# Redesigning a helical minibinder against a Methylobacter helix-turn-helix protein

We start with a 94-residue helical minibinder, resting its first two helices against a DNA-binding, helix-turn-helix domain protein from Methylobacter sp. S3L5C. Every structure and binding outcome here comes from a predictive model, not from an assay.

Target: MKSIETYIEEVKKKLKLATYAQTMQHLGMPRQAWTKIQKGQGVSAKNAIRIASALNIDPAEVLAVSMALQAENNETRNLWLRIAKDYETDHEEAI

Starting design: SSSSDDDFLDSAEEALEEILELIANPNSAADMKWLIRLLRKYEAVVDELIEENPDISEEKREQYRQSVIETIEKEEELLEKKKKKEKKKKKKKS

Here is the predicted structure of the unmutated complex.
């Protein structure tokens, strides 16, 4: 499963940006958000939509990953990861 | 009364509440649409996990499934109302 950090890395790679600060600016996210993402924090729904738009994937995938990262127990984490896995498979087939 | 089986139902309920919080404050009907798709995937995933857990009674399974179905139907009605509001806004702009 991808993390939010992985999604940001994909955006940076796709758009050929030199820095993560430039990547966050492109997404309309504050630069401080990158530090929080590296620490394993989730993102708001608005930022999930922005990341998903840059990658041309369903925002629900990014949200499900975000919720898994915020889960307080393995049961909740597993539930969100299974939801995210469904979306990951779908976008690979649709694209 | 608390057990690992109750931990799963508590976790499923927590996830449902998070989805409903997002649906309660959508930015647009387009946001509502992918959130309802998320809710439907949630229902399918939870249904699978409940069937994998033999300790959850058929009565609890049906009660939870019915509750989720009713929630989805309610949110689909709200989506239709939001689409009508957005059509009115589009007419105003065009």
């Amino acid at each position: 499963m991808k993390s939010i950090e992985t999604y940001i890395e994909e955006v940076k790679k796709k758009l050929k940006l030199a820095t993560y600060a430039q990547t966050m600016q492109h997404l309309g996210m504050p630069r401080q958000a990158w530090t929080k993402i590296q620490k394993g924090q989730g993102v708001s729904a608005k930022n999930a939509i922005r990341i998903a738009s840059a990658l041309n994937i369903d925002p629900a995938e990014v949200l499900a990953v975000s919720m898994a990262l915020q889960a307080e127990n393995n049961e909740t984490r597993n539930l969100w990861l299974r939801i995210a896995k469904d979306y990951e498979t779908d976008h690979e087939e649709a694209i | 009364s608390s057990s690992s089986d109750d931990d799963f139902l508590d976790s499923a309920e927590e996830a449902l509440e998070e989805i409903l919080e997002l649906i309660a404050n959508p930015n647009s009907a387009a946001d509502m649409k992918w959130l309802i798709r998320l809710l439907r995937k949630y229902e399918a995933v939870v249904d699978e996990l409940i069937e994998e857990n033999p300790d959850i009674s058929e009565e609890k399974r049906e009660q939870y499934r019915q509750s989720v179905i009713e929630t989805i139907e309610k949110e689909e009605e709200l989506l239709e109302k939001k689409k009508k509001k957005e059509k009115k806004k589009k007419k105003k702009k065009s």

The binder's helix 1 lies along target Met67, Thr76 and Trp80. Helix 2 runs from a hydrophobic patch around target Ile49 and Leu63 to Leu79 and Ile83, with salt bridges alongside. Each variant modifies the best design so far, the incumbent, and is compared with it. Substituted residues are always the binder's, and their contact partners the target's.

## Glu14 to Ala, Arg37 to Tyr, Glu52 to Ile

Glu14 in helix 1 hydrogen-bonds to Thr76. In helix 2, Arg37 and Glu52 form salt bridges with Asp58 and Arg82.

The variant underperforms badly in silico and cannot be placed reliably. The uncharged replacements cannot form salt bridges, a plausible cost.

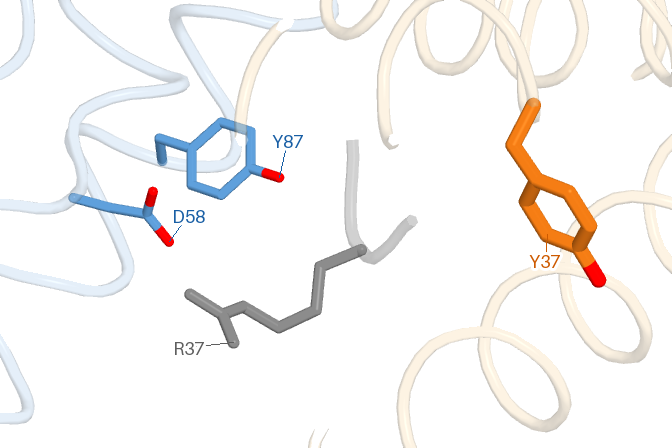
Arg37 to Tyr, laid onto the earlier pose near target Asp58 and Tyr87, with the old side chain gray, the new one orange and target residues blue. Dashes in these pictures mark polar contacts in a single prediction; only those that persist from model to model count as bonds in the text.

## Trp34 to Val, Val45 to Ile, Val46 to Phe

Along helix 2, Trp34 covers Ile49, Pro59, Ala60 and Leu63, Val45 meets Leu79, Arg82 and Ile83, and Val46 grazes Leu79.

A large loss is predicted, with no dependable binding mode. Valine may leave the tryptophan's patch exposed, while the larger residues may crowd Leu79.

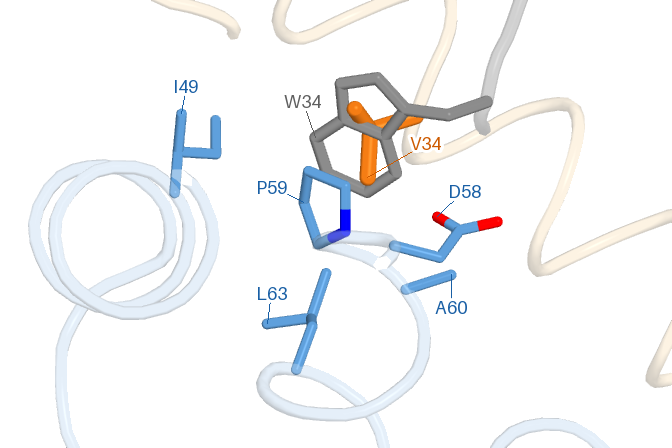
Trp34 to Val, with target Ile49, Asp58, Pro59, Ala60 and Leu63.

## Tyr42 to Met, Leu49 to Ala

Both helix 2 residues lean on Leu79, with Tyr42 also reaching Ile83 and Leu49 reaching Arg82.

Together these are predicted to be strongly deleterious. The binder shifts: Met42 meets Trp80, Ala49 loses contact, and binder Asp5 approaches the like-charged target Glu75. Reduced bulk over Leu79 probably loosens the fit.

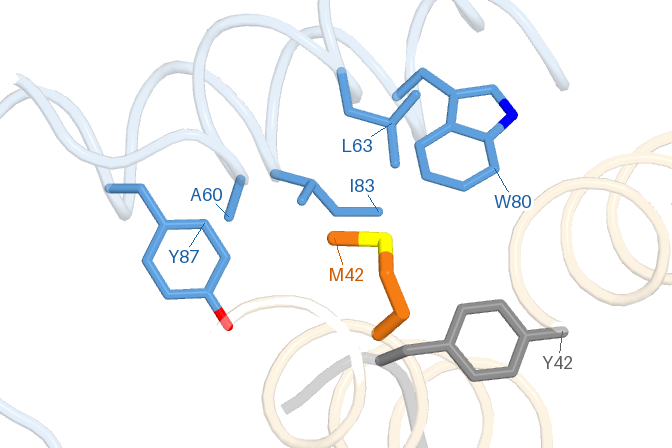
Tyr42 to Met, with the old binder laid onto the new pose, near target Trp80, Ile83 and Tyr87.

## Leu38 to Val, Lys41 to Asp, Val45 to Leu

In helix 2, Leu38 touches Ala60 and makes a backbone hydrogen bond to Tyr87. Lys41 lies against Asp86 and Tyr87 and pairs with Asp90, while Val45 contacts Leu79, Arg82 and Ile83.

Predicted binding weakens sharply, and the placement becomes uncertain. One suspect is Asp41, which would bring negative charge to an acidic patch.

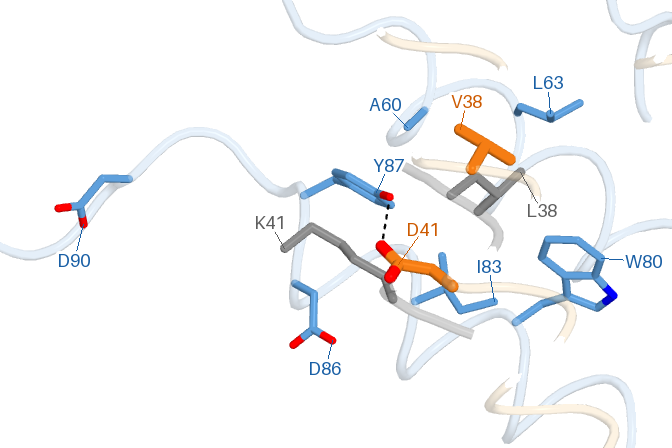
Leu38 to Val and Lys41 to Asp, with target Ala60, Asp86, Tyr87 and Asp90.

## Ala12 to Phe, Ala15 to Glu, Tyr42 to Val

In helix 1, Ala12 skims Leu79 and Ala15 sits against Trp80. Tyr42 covers Leu79 and Ile83.

The result is a large predicted loss. Phe12 reaches Leu79, but Glu15 meets Met67 instead of Trp80, and Val42 trades Leu79 for Trp80. The added charge or the lost tyrosine ring may outweigh any new packing.

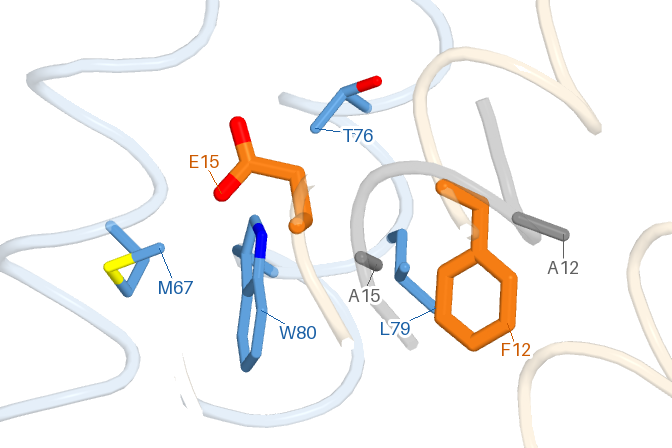
Ala15 to Glu and Ala12 to Phe, with target Met67, Thr76, Leu79 and Trp80.

## Ser11 to Lys, Trp34 to Tyr

Ser11 in helix 1 hydrogen-bonds to Asn73 and Thr76 and touches Glu75. Trp34 covers the patch around Leu63.

This pair substantially underperforms in silico, leaving no trustworthy pose. Lysine may be too long for the serine's niche, and tyrosine's smaller, more polar ring may replace tryptophan poorly.

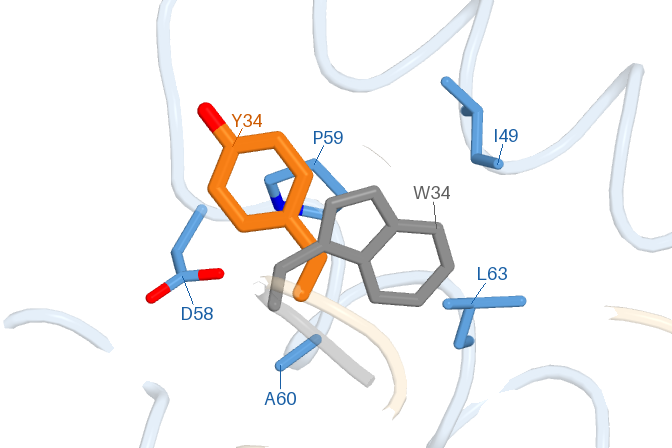
Trp34 to Tyr, with target Ile49, Pro59, Ala60 and Leu63.

## Ala12 to Tyr, Asn27 to Glu

Ala12 only brushes Leu79, and Asn27, in a loop, has no lasting partner.

The variant outperforms the starting design in silico and becomes the incumbent, so both substitutions carry forward. Tyr12 settles against Leu79 and Glu27 lightly touches Lys46 and Ile49, although binder Leu38 loses its backbone hydrogen bond. Better hydrophobic coverage and attraction to the lysine could each contribute.

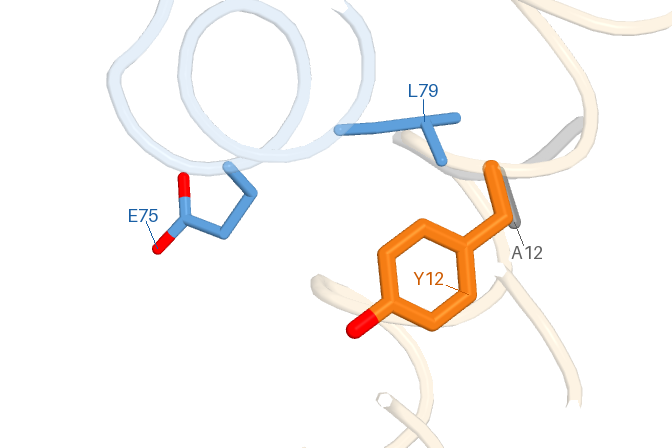
Ala12 to Tyr, with target Glu75 and Leu79.

## Phe8 to Thr, Glu14 to Ser, Glu62 to Gln

Phe8 in helix 1 rests against Glu75. Glu14 now only grazes Asn73 and Thr76, and Glu62 in helix 3 has no regular partner.

These are predicted to be beneficial, and all three pass into the new incumbent. Thr8 keeps the Glu75 contact, which binder Tyr12 gains and Ser11 loses, while Ser14 and Gln62 stay free. The contacts offer no clear explanation, though less negative charge might suit the target's acidic surface.

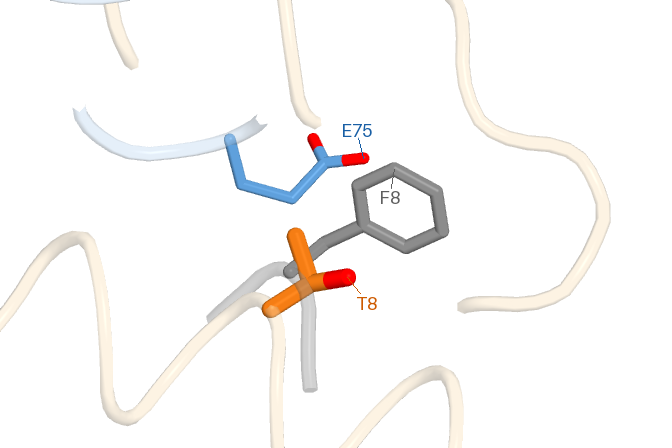
Phe8 to Thr, with target Glu75.

## Asp31 to Glu, Trp34 to Met, Val68 to Leu

Asp31 in helix 2 skims Ile49, beside the patch under Trp34. Val68 in helix 3 does not engage the target.

Here we see a predicted loss. Glu31 reaches Ala45 and Ile49, Met34 keeps the tryptophan's partners and adds Ala45, and Leu68 stays free. Binder Tyr12, however, loses Glu75. A flexible methionine may fill the patch less well than a broad ring.

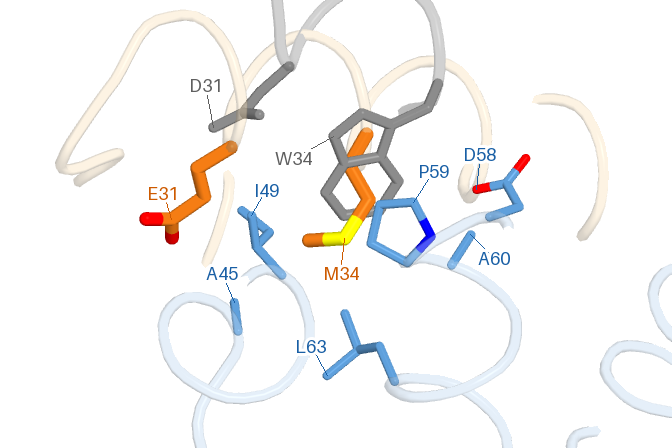
Trp34 to Met and Asp31 to Glu, with target Ala45, Ile49, Pro59, Ala60 and Leu63.

## Ala15 to Glu, Asp31 to Glu

Ala15 faces Trp80, and Asp31 makes glancing contact with Ile49.

The combination is predicted to weaken binding. Glu15 lies against Thr76, Leu79 and Trp80, even hydrogen-bonding to the last, while Glu31 has no stable partner. Partly burying a carboxylate may cost more than that bond repays.

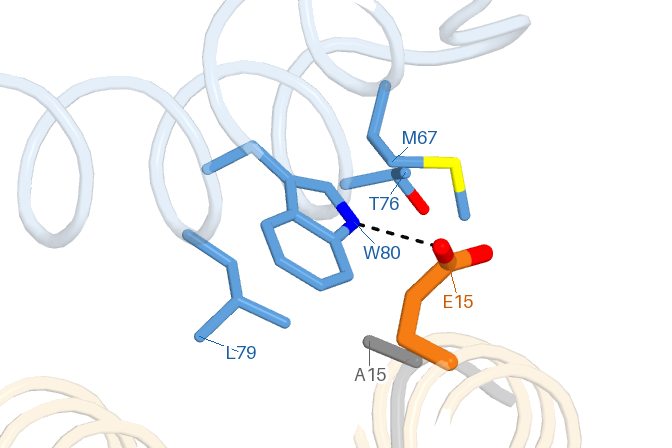
Ala15 to Glu, with target Met67, Thr76, Leu79 and Trp80.

## Leu22 to Met, Lys41 to Ser, Tyr42 to Val

Leu22 in helix 1 brushes Ala45 and Leu63. Lys41 spans Ile83, Asp86 and Tyr87 and pairs with Asp90, and Tyr42 covers Leu79 and Ile83.

The predicted loss is severe, and no arrangement is convincing. Shortening positions 41 and 42 probably sacrifices both a salt bridge and central packing.

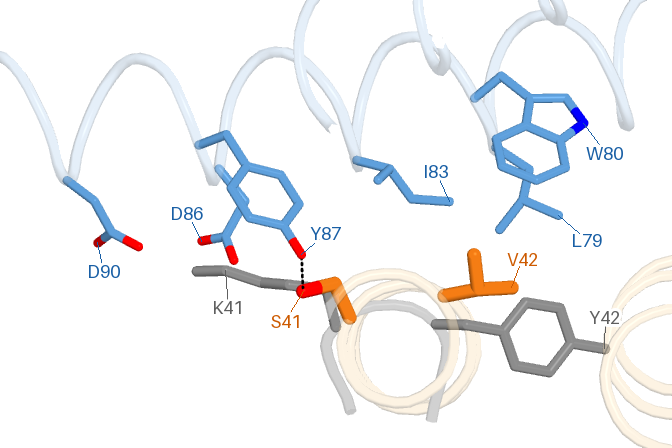
Lys41 to Ser and Tyr42 to Val, with target Leu79, Ile83, Asp86, Tyr87 and Asp90.

## Ser11 to Leu, Trp34 to Met

Ser11 hydrogen-bonds to Asn73, and Trp34 spreads over Ile49, Pro59, Ala60 and Leu63.

In silico, this variant underperforms. Leu11 touches Asn73 and Glu75 without the hydrogen bond, and binder Thr8 and Tyr12 lose Glu75. Met34 retains only Pro59 and Ala60, so both sites plausibly suffer.

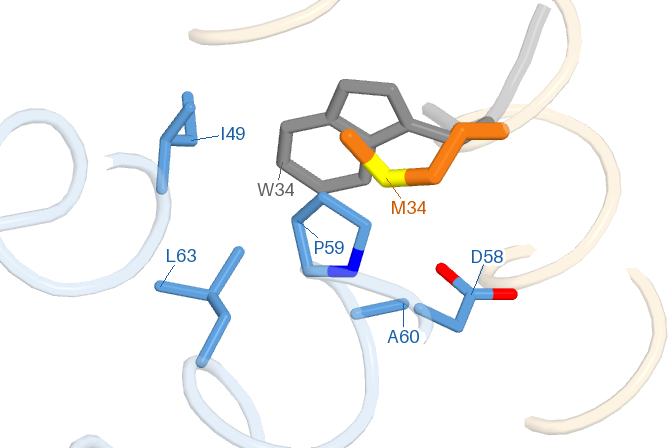
Trp34 to Met, with target Ile49, Pro59, Ala60 and Leu63.

## Ser11 to Leu, Ala15 to Glu, Ile36 to Val

Ser11 bonds to Asn73 and Ala15 abuts Trp80, while Ile36 in helix 2 has no consistent partner.

The set is predicted to be highly deleterious, with no reliable complex. Enlarging two small residues a turn apart may keep helix 1 from seating.

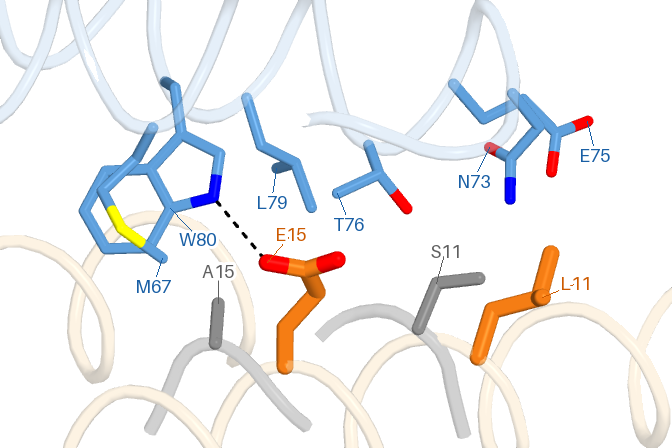
Ala15 to Glu and Ser11 to Leu, with target Asn73, Glu75, Thr76 and Trp80.

## Tyr12 to Leu, Glu52 to Ser

Tyr12 lies against Glu75 and Leu79, and Glu52 pairs with Arg82.

Binding is predicted to weaken greatly, and the pose is unresolved. The starting design docks with alanine at position 12, which casts suspicion on the lost salt bridge, though neither substitution is tested alone.

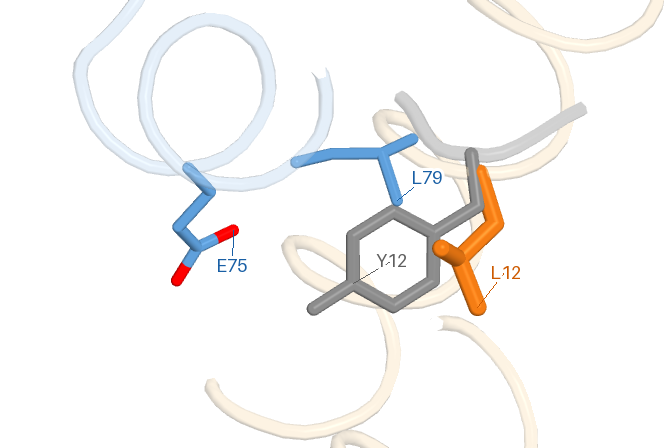
Tyr12 to Leu, with target Glu75 and Leu79.

## Ser11 to Leu, Asp31 to Glu

Ser11 offers its hydrogen bond to Asn73, and Asp31 just reaches Ile49.

This pair is predicted to be deleterious. Glu31 rests on Ile49, while Leu11 again meets Asn73 and Glu75 as binder Thr8 and Tyr12 lose Glu75. The repeated pattern suggests that leucine disturbs its neighbors as well as removing a hydrogen bond.

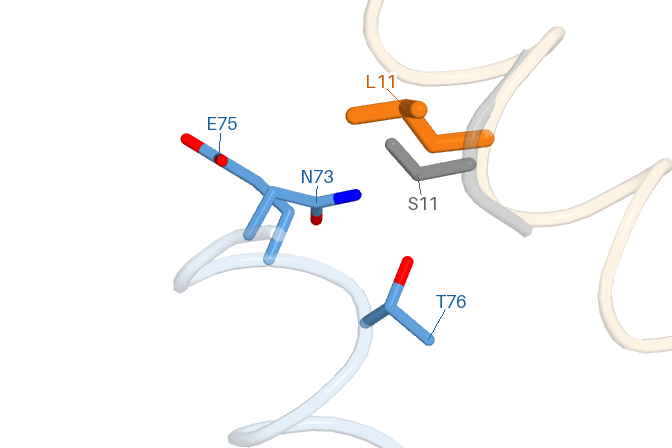
Ser11 to Leu, with target Asn73, Glu75 and Thr76.

## Ala15 to Glu, Trp34 to Met

Ala15 sits against Trp80, and Trp34 over the Leu63 patch.

A steep predicted loss follows, without a credible docked structure. Each substitution has appeared in variants that still dock, so disturbing both helices this way may compound the costs.

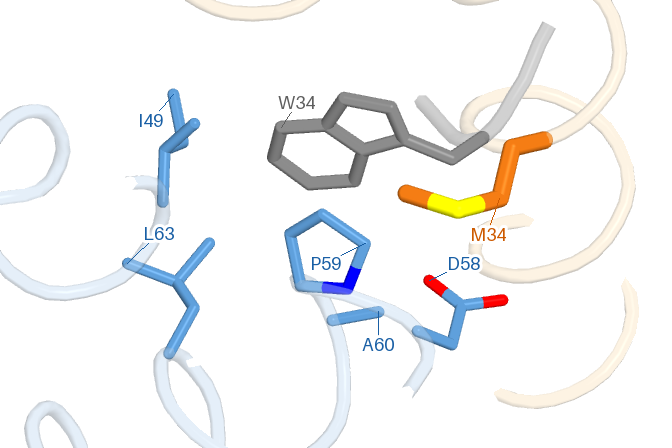
Trp34 to Met, laid onto the earlier pose near target Ile49, Pro59, Ala60 and Leu63.

## Lys41 to Pro, Glu48 to Lys

In helix 2, Lys41 forms a salt bridge with Asp90, and Glu48 with Arg82.

The variant underperforms by a wide margin in silico and finds no convincing position. Proline probably disrupts the helix, and Lys48 would face a like charge.

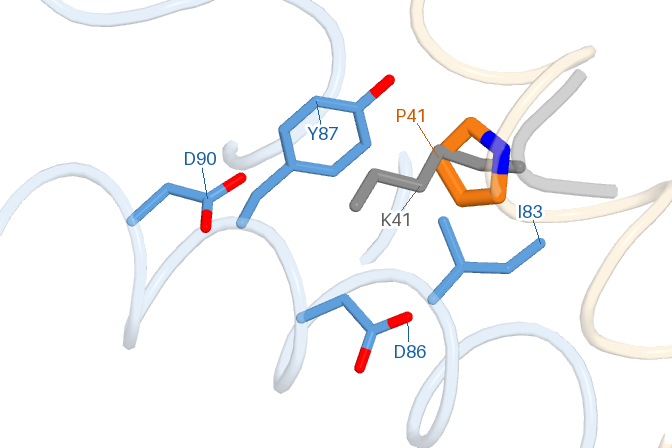
Lys41 to Pro, laid onto the earlier pose near target Ile83, Asp86, Tyr87 and Asp90.

## What this target wants

The best design carries Phe8 to Thr, Ala12 to Tyr, Glu14 to Ser, Asn27 to Glu and Glu62 to Gln. It outperforms the start in silico, with a confidently modelled interface.

Final design: SSSSDDDTLDSYESALEEILELIANPESAADMKWLIRLLRKYEAVVDELIEENPDISEEKRQQYRQSVIETIEKEEELLEKKKKKEKKKKKKKS

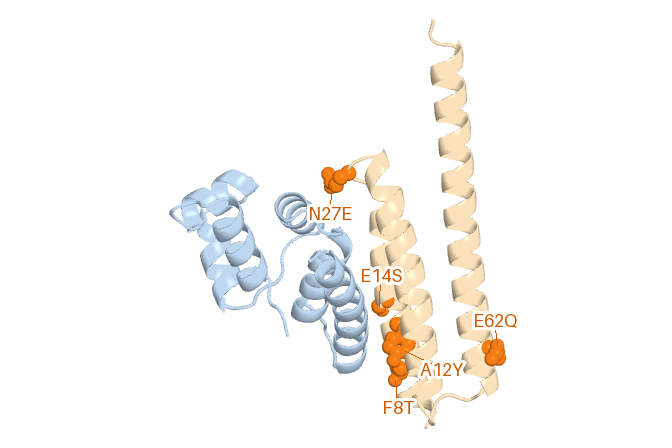
The final complex, with the target pale blue, the binder pale orange and side chains that differ from the start as orange spheres.

Because substitutions come in groups, each position's role remains an inference. The predictions favor a broad aromatic at binder position 34, over target Ile49, Pro59, Ala60 and Leu63; every variant replacing this tryptophan fares worse. They also favor hydrophobic coverage of target Leu79 and Ile83, supplied by binder Tyr12, Tyr42, Val45 and Leu49.

Around that core, the model prefers complementary charges: binder Arg37 and Lys41 opposite target Asp58 and Asp90, and binder Glu48 and Glu52 opposite target Arg82. On helix 1, it prefers a small hydrogen-bonding serine at 11, by target Asn73, and a small nonpolar alanine at 15, against target Trp80.

The predictions argue against bulk at 11, glutamate at 15 or 31, shrinking the hydrophobic anchors, removing or reversing the paired charges, and proline within helix 2.